Single swaps in a minibinder against a Mesorhizobium DUF2750 domain-containing protein

Target sequence: MENNAKPDLSSVTRLPSANISTGDDELDSARIEARQYLEFYTWVSAIKDEYLGYAAEGVIYIFLFEIETRRPDVNPWTWVIVGDVPPTYLPADDGKTPFEALDGYIGALEDWVEAARTGKSVAKLIPVNIEANPANAEMLASRLKFLDEKILPELKR

Starting binder, 65 residues: QRIFKSYFNPLELALFEIFKEISHEIVDELEKKFDLSSETIEKIEEILYVISVKETKKISKILSQ

A model of the two together, with the target as the first chain:
């Protein structure tokens, strides 16, 4: 699926330059985390623009980045989700709005939860920064239930 | 207790930048020595990210004692 689909920019808010504070310390901190996560990957050559899709302080932040990439099969429009949730990037191919990005994120993590719950390998699944075991699966499942029931409905489709 | 959050204080940001540079060097050397697919490289980078966050926090704790 080599489709450089552009997200719906009316669904996000453009952020000031990276060196200019938004005036919100938690948002500034989450933004730094998201940039550092994304820049960790060698195929990310530069970050061109940054947008806020959704913020729930202490819970979850959804950012949209326009990047320059060394790999032509990678969509230059990329969602990044951080917060007290496993960090992840999602190409805009998988969702054009914060709602669709979060919905896809929840689905991917539910696959991880099921594998961890049943002792199956998580090696081919979205990486999660905790051990794959039933106790951690239930903890993450509880958090995904909150996202699905309380956060996702607040986002515009 | 926050479980997934990767907030870094200034010391941790500096440590993490060091791990990022090491990680990029590891990937570069692997690409030179092996004929690796893009999917394999991406999976290695995902593993290195998780390790880098974990070791950043571990070292930060040691240094704060």
């Amino acid at each position: 699926m080599e489709n450089n689909a552009k997200p719906d920019l009316s669904s996000v808010t453009r952020l000031p330059s990276a060196n200019i504070s938004t005036g919100d310390d938690e948002l500034d901190s989450a933004r730094i985390e998201a940039r550092q996560y994304l820049e960790f990957y060698t195929w990310v050559s530069a970050i061109k623009d940054e947008y806020l899709g959704y913020a729930a302080e202490g819970v979850i932040y959804i950012f949209l980045f326009e990047i320059e990439t060394r790999r032509p099969d990678v969509n230059p429009w990329t969602w990044v989700i951080v917060g007290d949730v496993p960090p992840t990037y999602l190409p805009a191919d998988d969702g054009k709005t914060p709602f669709e990005a979060l919905d896809g994120y929840i689905g991917a993590l539910e696959d991880w939860v099921e594998a961890a719950r049943t002792g199956k390998s998580v090696a081919k699944l979205i990486p999660v920064n905790i051990e794959a075991n039933p106790a951690n699966a239930e903890m993450l499942a509880s958090r995904l239930k909150f996202l699905d029931e309380k956060i996702l409905p607040e986002l515009k489709r | 207790q926050r479980i997934f959050k990767s907030y870094f204080n200034p010391l941790e940001l500096a440590l993490f930048e060091i791990f990022k540079e090491i990680s990029h060097e590891i990937v570069d050397e692997l690409e030179k020595k092996f004929d690796l697919s893009s999917e394999t490289i991406e999976k290695i980078e995902e593993i290195l990210y998780v390790i880098s966050v974990k070791e950043t926090k571990k070292i930060s704790k040691i240094l704060s004692q």

In the starting model, the binder's N-terminal loop lay along target Glu33 and the Gly83 to Pro86 stretch. Its two helices faced target Gln36 to Thr42, with helix 2 also reaching target Tyr89 and Pro127. All structures and binding effects described here were computed, and none was measured. Each variant was compared with the parent sequence, meaning the best design up to that point.

1. Ile3Val shortened a binder loop residue that rested on target Met139 and hydrogen-bonded through its backbone to target Asp84. The prediction left the binder about as potent at binding as the parent sequence, which was retained. Val3 kept both contacts, so the extra carbon of isoleucine appeared to contribute little.

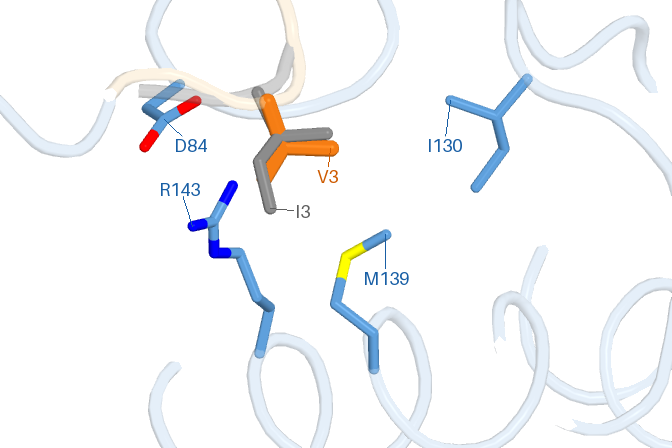
Ile3Val near target Asp84, Ile130, Met139 and Arg143, with the old side chain gray, the new one orange and target residues blue. The close-ups each come from a single predicted structure, whose polar contacts are dashed; the text follows the consensus of the predictions, so the two can differ.

2. Tyr49Ile removed a ring from binder helix 2 that lay against target Tyr37, Phe40 and Pro87. The swap seemed to leave modelled complex formation unaffected and was not kept. Ile49 touched target Tyr37, Phe40 and Tyr41, while the binder's loop gained contacts and its Lys43 lost a hydrogen bond. An aliphatic side chain apparently covered this aromatic patch adequately.

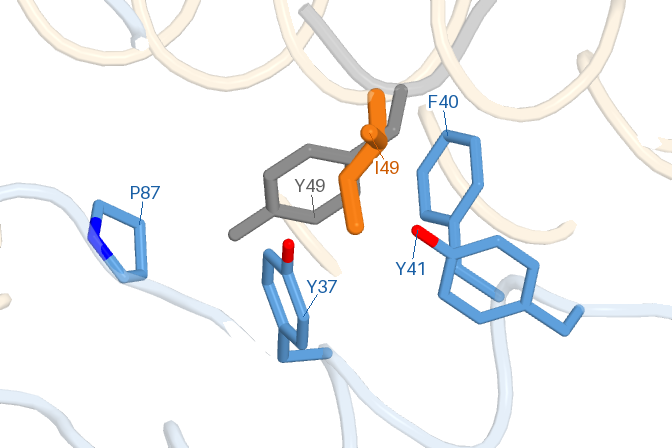
Tyr49Ile beside target Tyr37, Phe40, Tyr41 and Pro87.

3. Leu13Phe enlarged a residue in binder helix 1 that only grazed target Ile32 and Gln36. This variant was predicted to bind much like the parent sequence, and Leu13 stayed. Phe13 merely brushed target Gln36, suggesting that the position was too peripheral for a ring to bury useful surface.

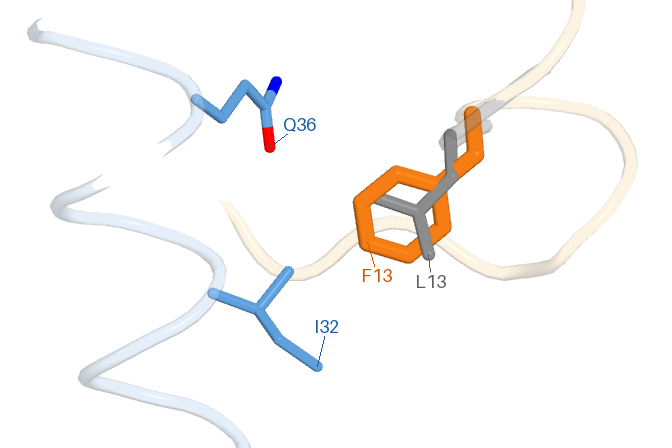
Leu13Phe with target Ile32 and Gln36.

4. Leu48Tyr put an aromatic side chain where binder helix 2 leaned on target Phe40. Computed binding potency remained about equal to that of the parent sequence, so the swap was set aside. Tyr48 met the same target residue, and its ring and hydroxyl seemed to add nothing beyond the packing that leucine supplied.

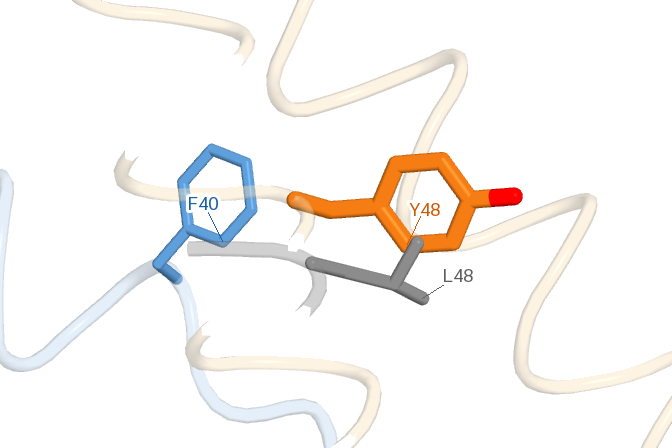
Leu48Tyr next to target Phe40.

5. Ser6Phe added bulk at a binder loop position that sat against target Glu33 and hydrogen-bonded to it through the backbone. Relative to the parent sequence, the swap was predicted to disfavor complex formation, and it was dropped. The variant could not be placed reliably on the target, leaving its contacts unknown. A large nonpolar ring may have fitted poorly so close to the carboxylate.

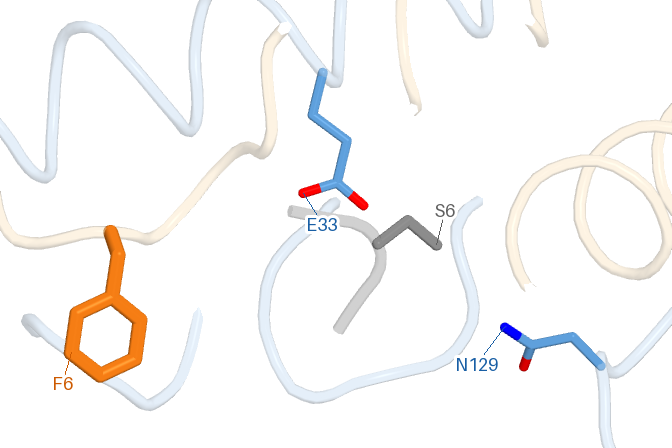
Ser6Phe overlaid on the parent pose, with target Glu33 and Asn129.

6. Lys20Glu reversed a charge in binder helix 1, where lysine formed a salt bridge with target Glu39 and lay on target Phe40. The variant was expected to bind more loosely than the parent sequence and was discarded. No dependable model of the complex emerged. Replacing an attractive pair with neighboring negative charges was a plausible cause.

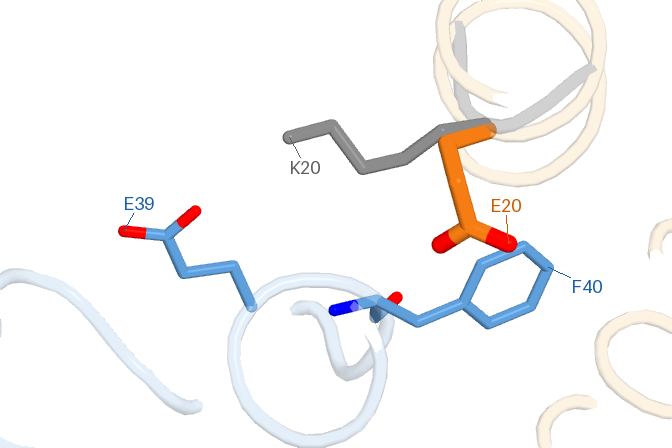
Lys20Glu superimposed on the parent pose, beside target Glu39 and Phe40.

7. Lys5Glu reversed the charge of a binder loop residue that touched target Gly83. The calculation suggested roughly equal binding potency, and the parent sequence stood. Glu5 had no persistent target contact, while binder Phe4 picked up target Asn129. The lysine side chain therefore looked dispensable in this background.

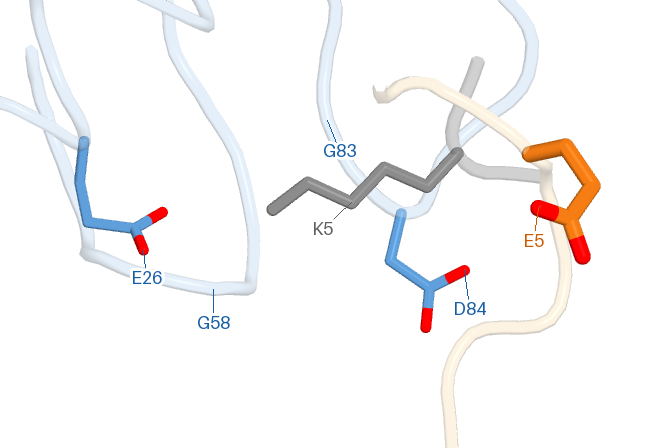
Lys5Glu with target Glu26, Gly58, Gly83 and Asp84.

8. Phe4Trp enlarged a binder loop residue nestled among target Asp84, Val85, Pro86, Ile130, Leu140 and Arg143, its backbone hydrogen-bonded to Asp84. Predicted complex formation seemed unaffected, and Phe4 was retained. Trp4 preserved the backbone bond and much of the packing. It lost target Leu140 and Arg143 but reached target Met139 and hydrogen-bonded to target Asn129, so gains and losses may have cancelled.

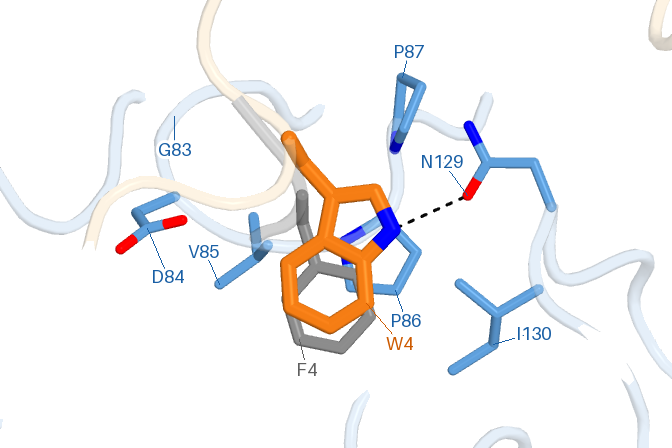
Phe4Trp among target Gly83 to Pro87, Asn129 and Ile130.

9. Glu45Arg replaced a residue in binder helix 2 that fitted against target Tyr41 and Thr42 and hydrogen-bonded to both the backbone and side chain of that threonine. Binding was predicted to be looser than for the parent sequence, and the swap was rejected. The variant's placement was too uncertain to read contacts from. Arginine, a longer side chain that donates hydrogen bonds, probably could not replace a carboxylate that accepted them.

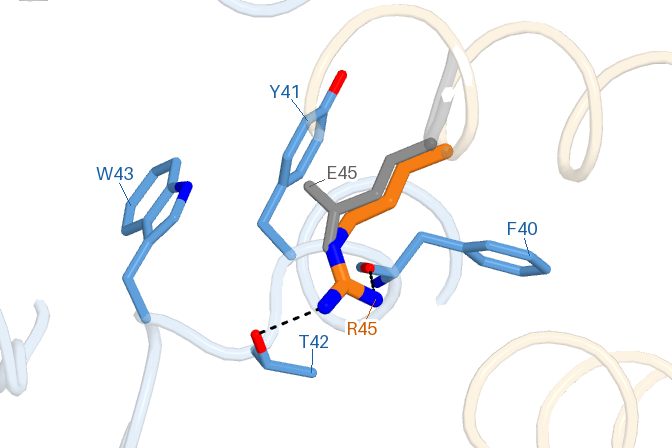
Glu45Arg near target Phe40, Tyr41, Thr42 and Trp43.

10. Ser52Tyr introduced a ring at a small residue of binder helix 2 adjoining target Phe40. The binder came out about as potent in predicted binding as the parent sequence, which remained in place. Tyr52 still touched only that residue. Elsewhere, binder Glu46 gained a hydrogen bond to target Tyr89 and binder Lys43 lost one to target Ala123. There seemed to be room for the ring but little use for it.

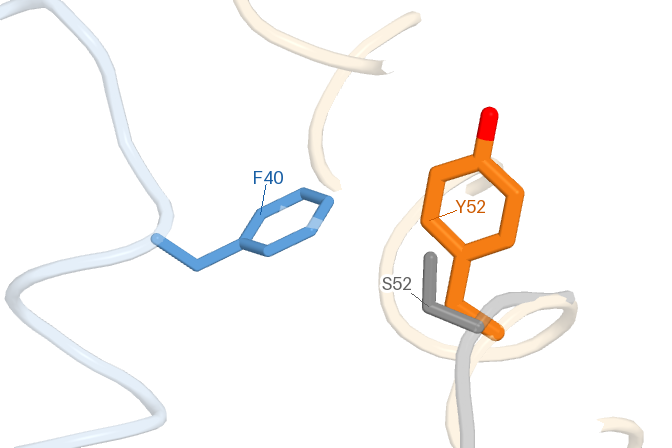
Ser52Tyr beside target Phe40.

11. Glu17Lys reversed a charge in binder helix 1 that had only glancing contact with target Gln36. Modelled complex formation was essentially unchanged, and the swap was not carried forward. Lys17 found no stable partner on the target, consistent with an edge position where charge mattered little.

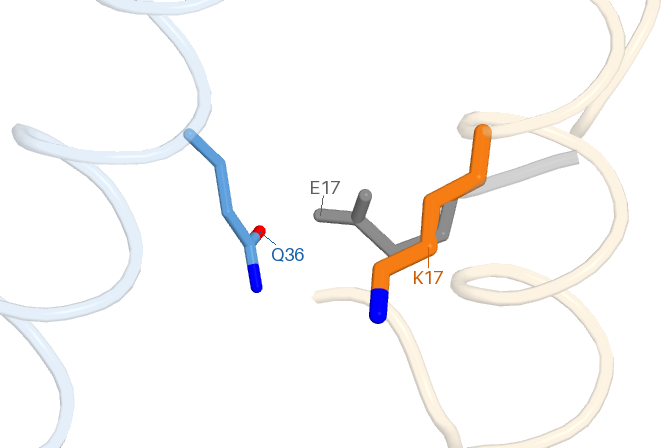
Glu17Lys with target Gln36.

12. Ser6Thr added a methyl group to the binder loop residue held against target Glu33 by packing and a backbone hydrogen bond. The variant was predicted to bind far more tightly and became the parent sequence. Thr6 made the same contacts as serine, so they did not explain the gain. Elsewhere, binder Phe4 reached target Met139, binder Lys20 bonded to the backbone of target Glu39, and binder Glu31 formed a salt bridge with target Arg71, while contacts with target Ser29 and Ala123 disappeared. A small beta-branched residue may have steadied the loop without the bulk of phenylalanine.

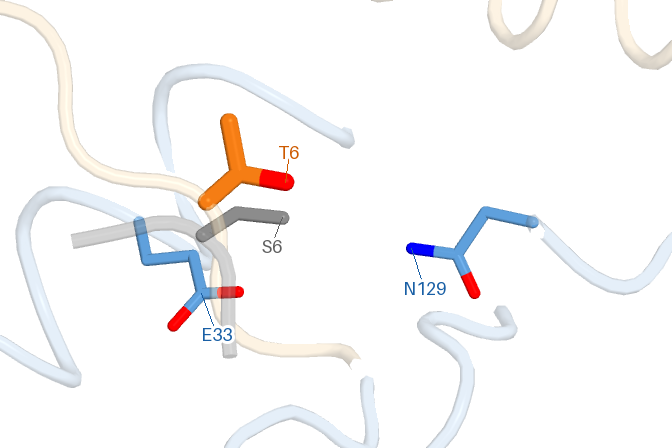
Ser6Thr beside target Glu33 and Asn129.

13. Val50Ala trimmed a residue in binder helix 2 that just skimmed target Pro127. The prediction rendered the binder far less potent at binding than the Thr6 parent sequence, so Val50 stayed. Ala50 made no lasting target contact. Binder Glu31 and Ser38 lost their respective links to target Arg71 and Asp73, and binder Lys20 traded its hydrogen bond to target Glu39 for a salt bridge. The faint local contact hardly explained so large an effect; valine may have helped support or position the helices.

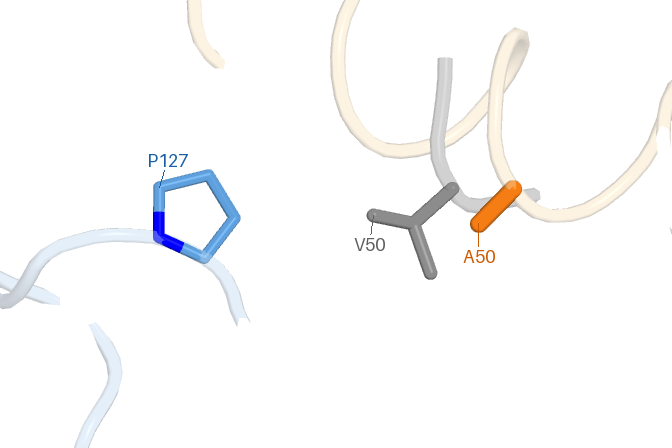
Val50Ala near target Pro127.

14. Glu42Met replaced a charged residue in binder helix 2 that, in the parent sequence, made only marginal contact with target Trp43, Val74 and Tyr89. The swap seemed to strongly favor modelled complex formation and joined Thr6 in the new parent sequence. Met42 settled against those same residues, although binder Lys43 lost a hydrogen bond to target Leu125 and binder Glu45 lost a salt bridge to target Arg71. A flexible nonpolar chain probably suited this hydrophobic patch better than a carboxylate, which is costly to strip of water.

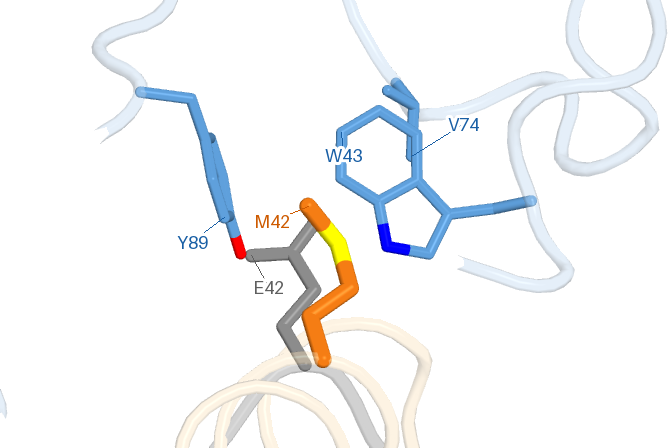
Glu42Met with target Trp43, Val74 and Tyr89.

15. Lys20Tyr changed a binder helix 1 residue that now hydrogen-bonded to the backbone of target Glu39 and rested on target Phe40. The variant was computed to bind about as tightly as the parent sequence and was not adopted. Tyr20 kept the packing without the hydrogen bond, and binder Met42 gained contact with target Arg71. Together with Lys20Glu, this suggested that a positive charge was optional here and a negative one unwelcome.

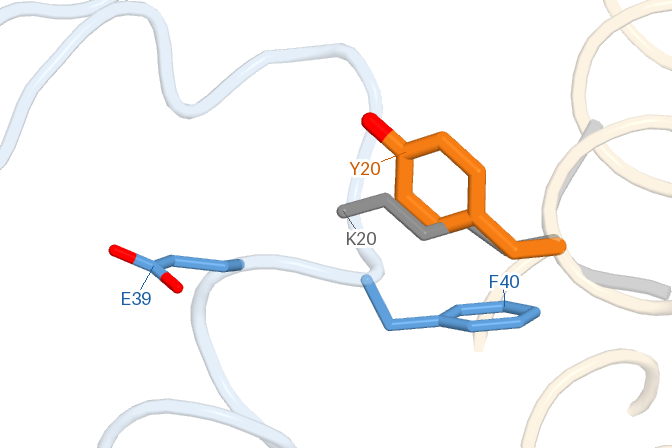
Lys20Tyr beside target Glu39 and Phe40.

16. Leu48Phe placed a ring at the binder helix 2 position where leucine abutted target Phe40. Predicted binding potency was about level with the parent sequence, and leucine was kept. Phe48 held that contact and added no others. As with tyrosine, a ring appeared to offer no advantage over an aliphatic side chain.

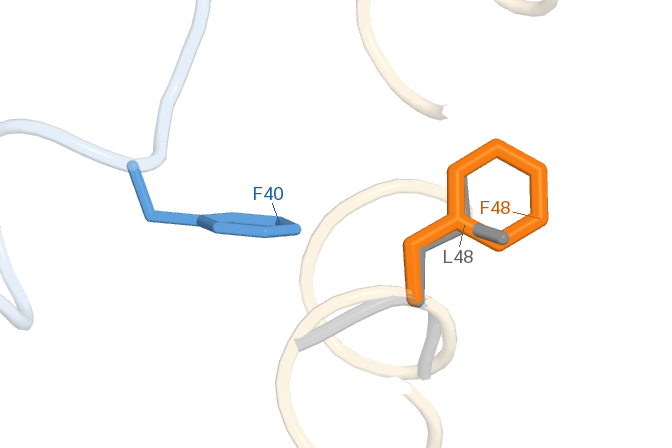
Leu48Phe next to target Phe40.

17. Met42Val shortened the binder helix 2 side chain seated against target Trp43, Val74 and Tyr89. Relative to the parent sequence, the swap was predicted to disfavor complex formation, and Met42 stayed. Val42 only grazed target Trp43, Arg71 and Tyr89, and binder Phe4 lost touch with target Met139. Nonpolar character alone seemed insufficient, as valine probably lacked the reach to fill the patch.

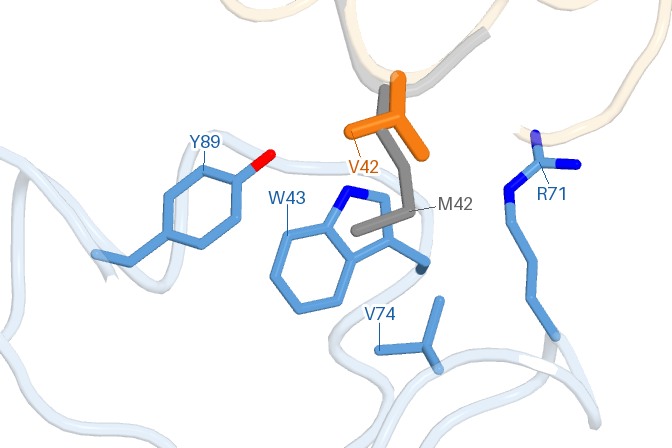
Met42Val with target Trp43, Arg71, Val74 and Tyr89.

The best design overall carried Ser6Thr + Glu42Met and was predicted to bind far better than the start, with a confidently modelled interface.

Final sequence: QRIFKTYFNPLELALFEIFKEISHEIVDELEKKFDLSSETIMKIEEILYVISVKETKKISKILSQ

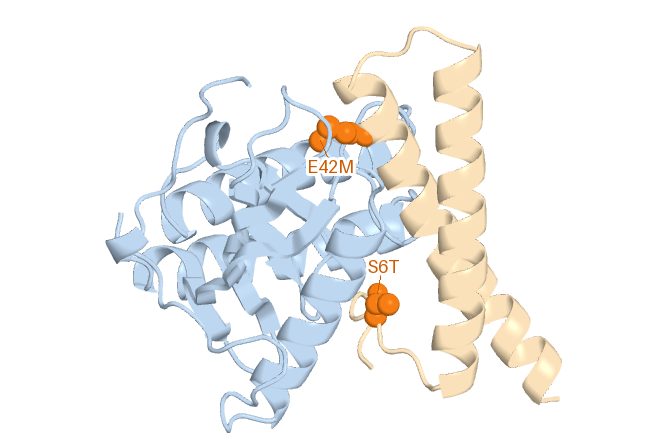
The whole final complex, with the target pale blue, the binder pale orange and the side chains changed by Ser6Thr + Glu42Met as orange spheres.

The predictions favored a binder that engaged this target with its loop and both helices. In the loop, they favored a large aromatic residue at position 4, among target Val85, Pro86 and Ile130, with backbone hydrogen bonds to target Asp84, and a compact, branched threonine at position 6 beside target Glu33. In helix 2, they favored a long nonpolar methionine at 42 for target Trp43, Val74 and Tyr89, glutamate at 45 for hydrogen bonding to target Thr42, and valine at 50 despite its slight contact.

Binder positions 16, 20, 23, 48, 49 and 52 surrounded target Phe40. Alternative aromatic or aliphatic side chains at 20, 48, 49 and 52 were tolerated without predicted gain, as were charge reversals at 5 and 17. The predictions argued against a bulky ring at binder position 6, a negative charge at 20 near target Glu39, a short or acidic residue at 42, arginine at 45 and alanine at 50.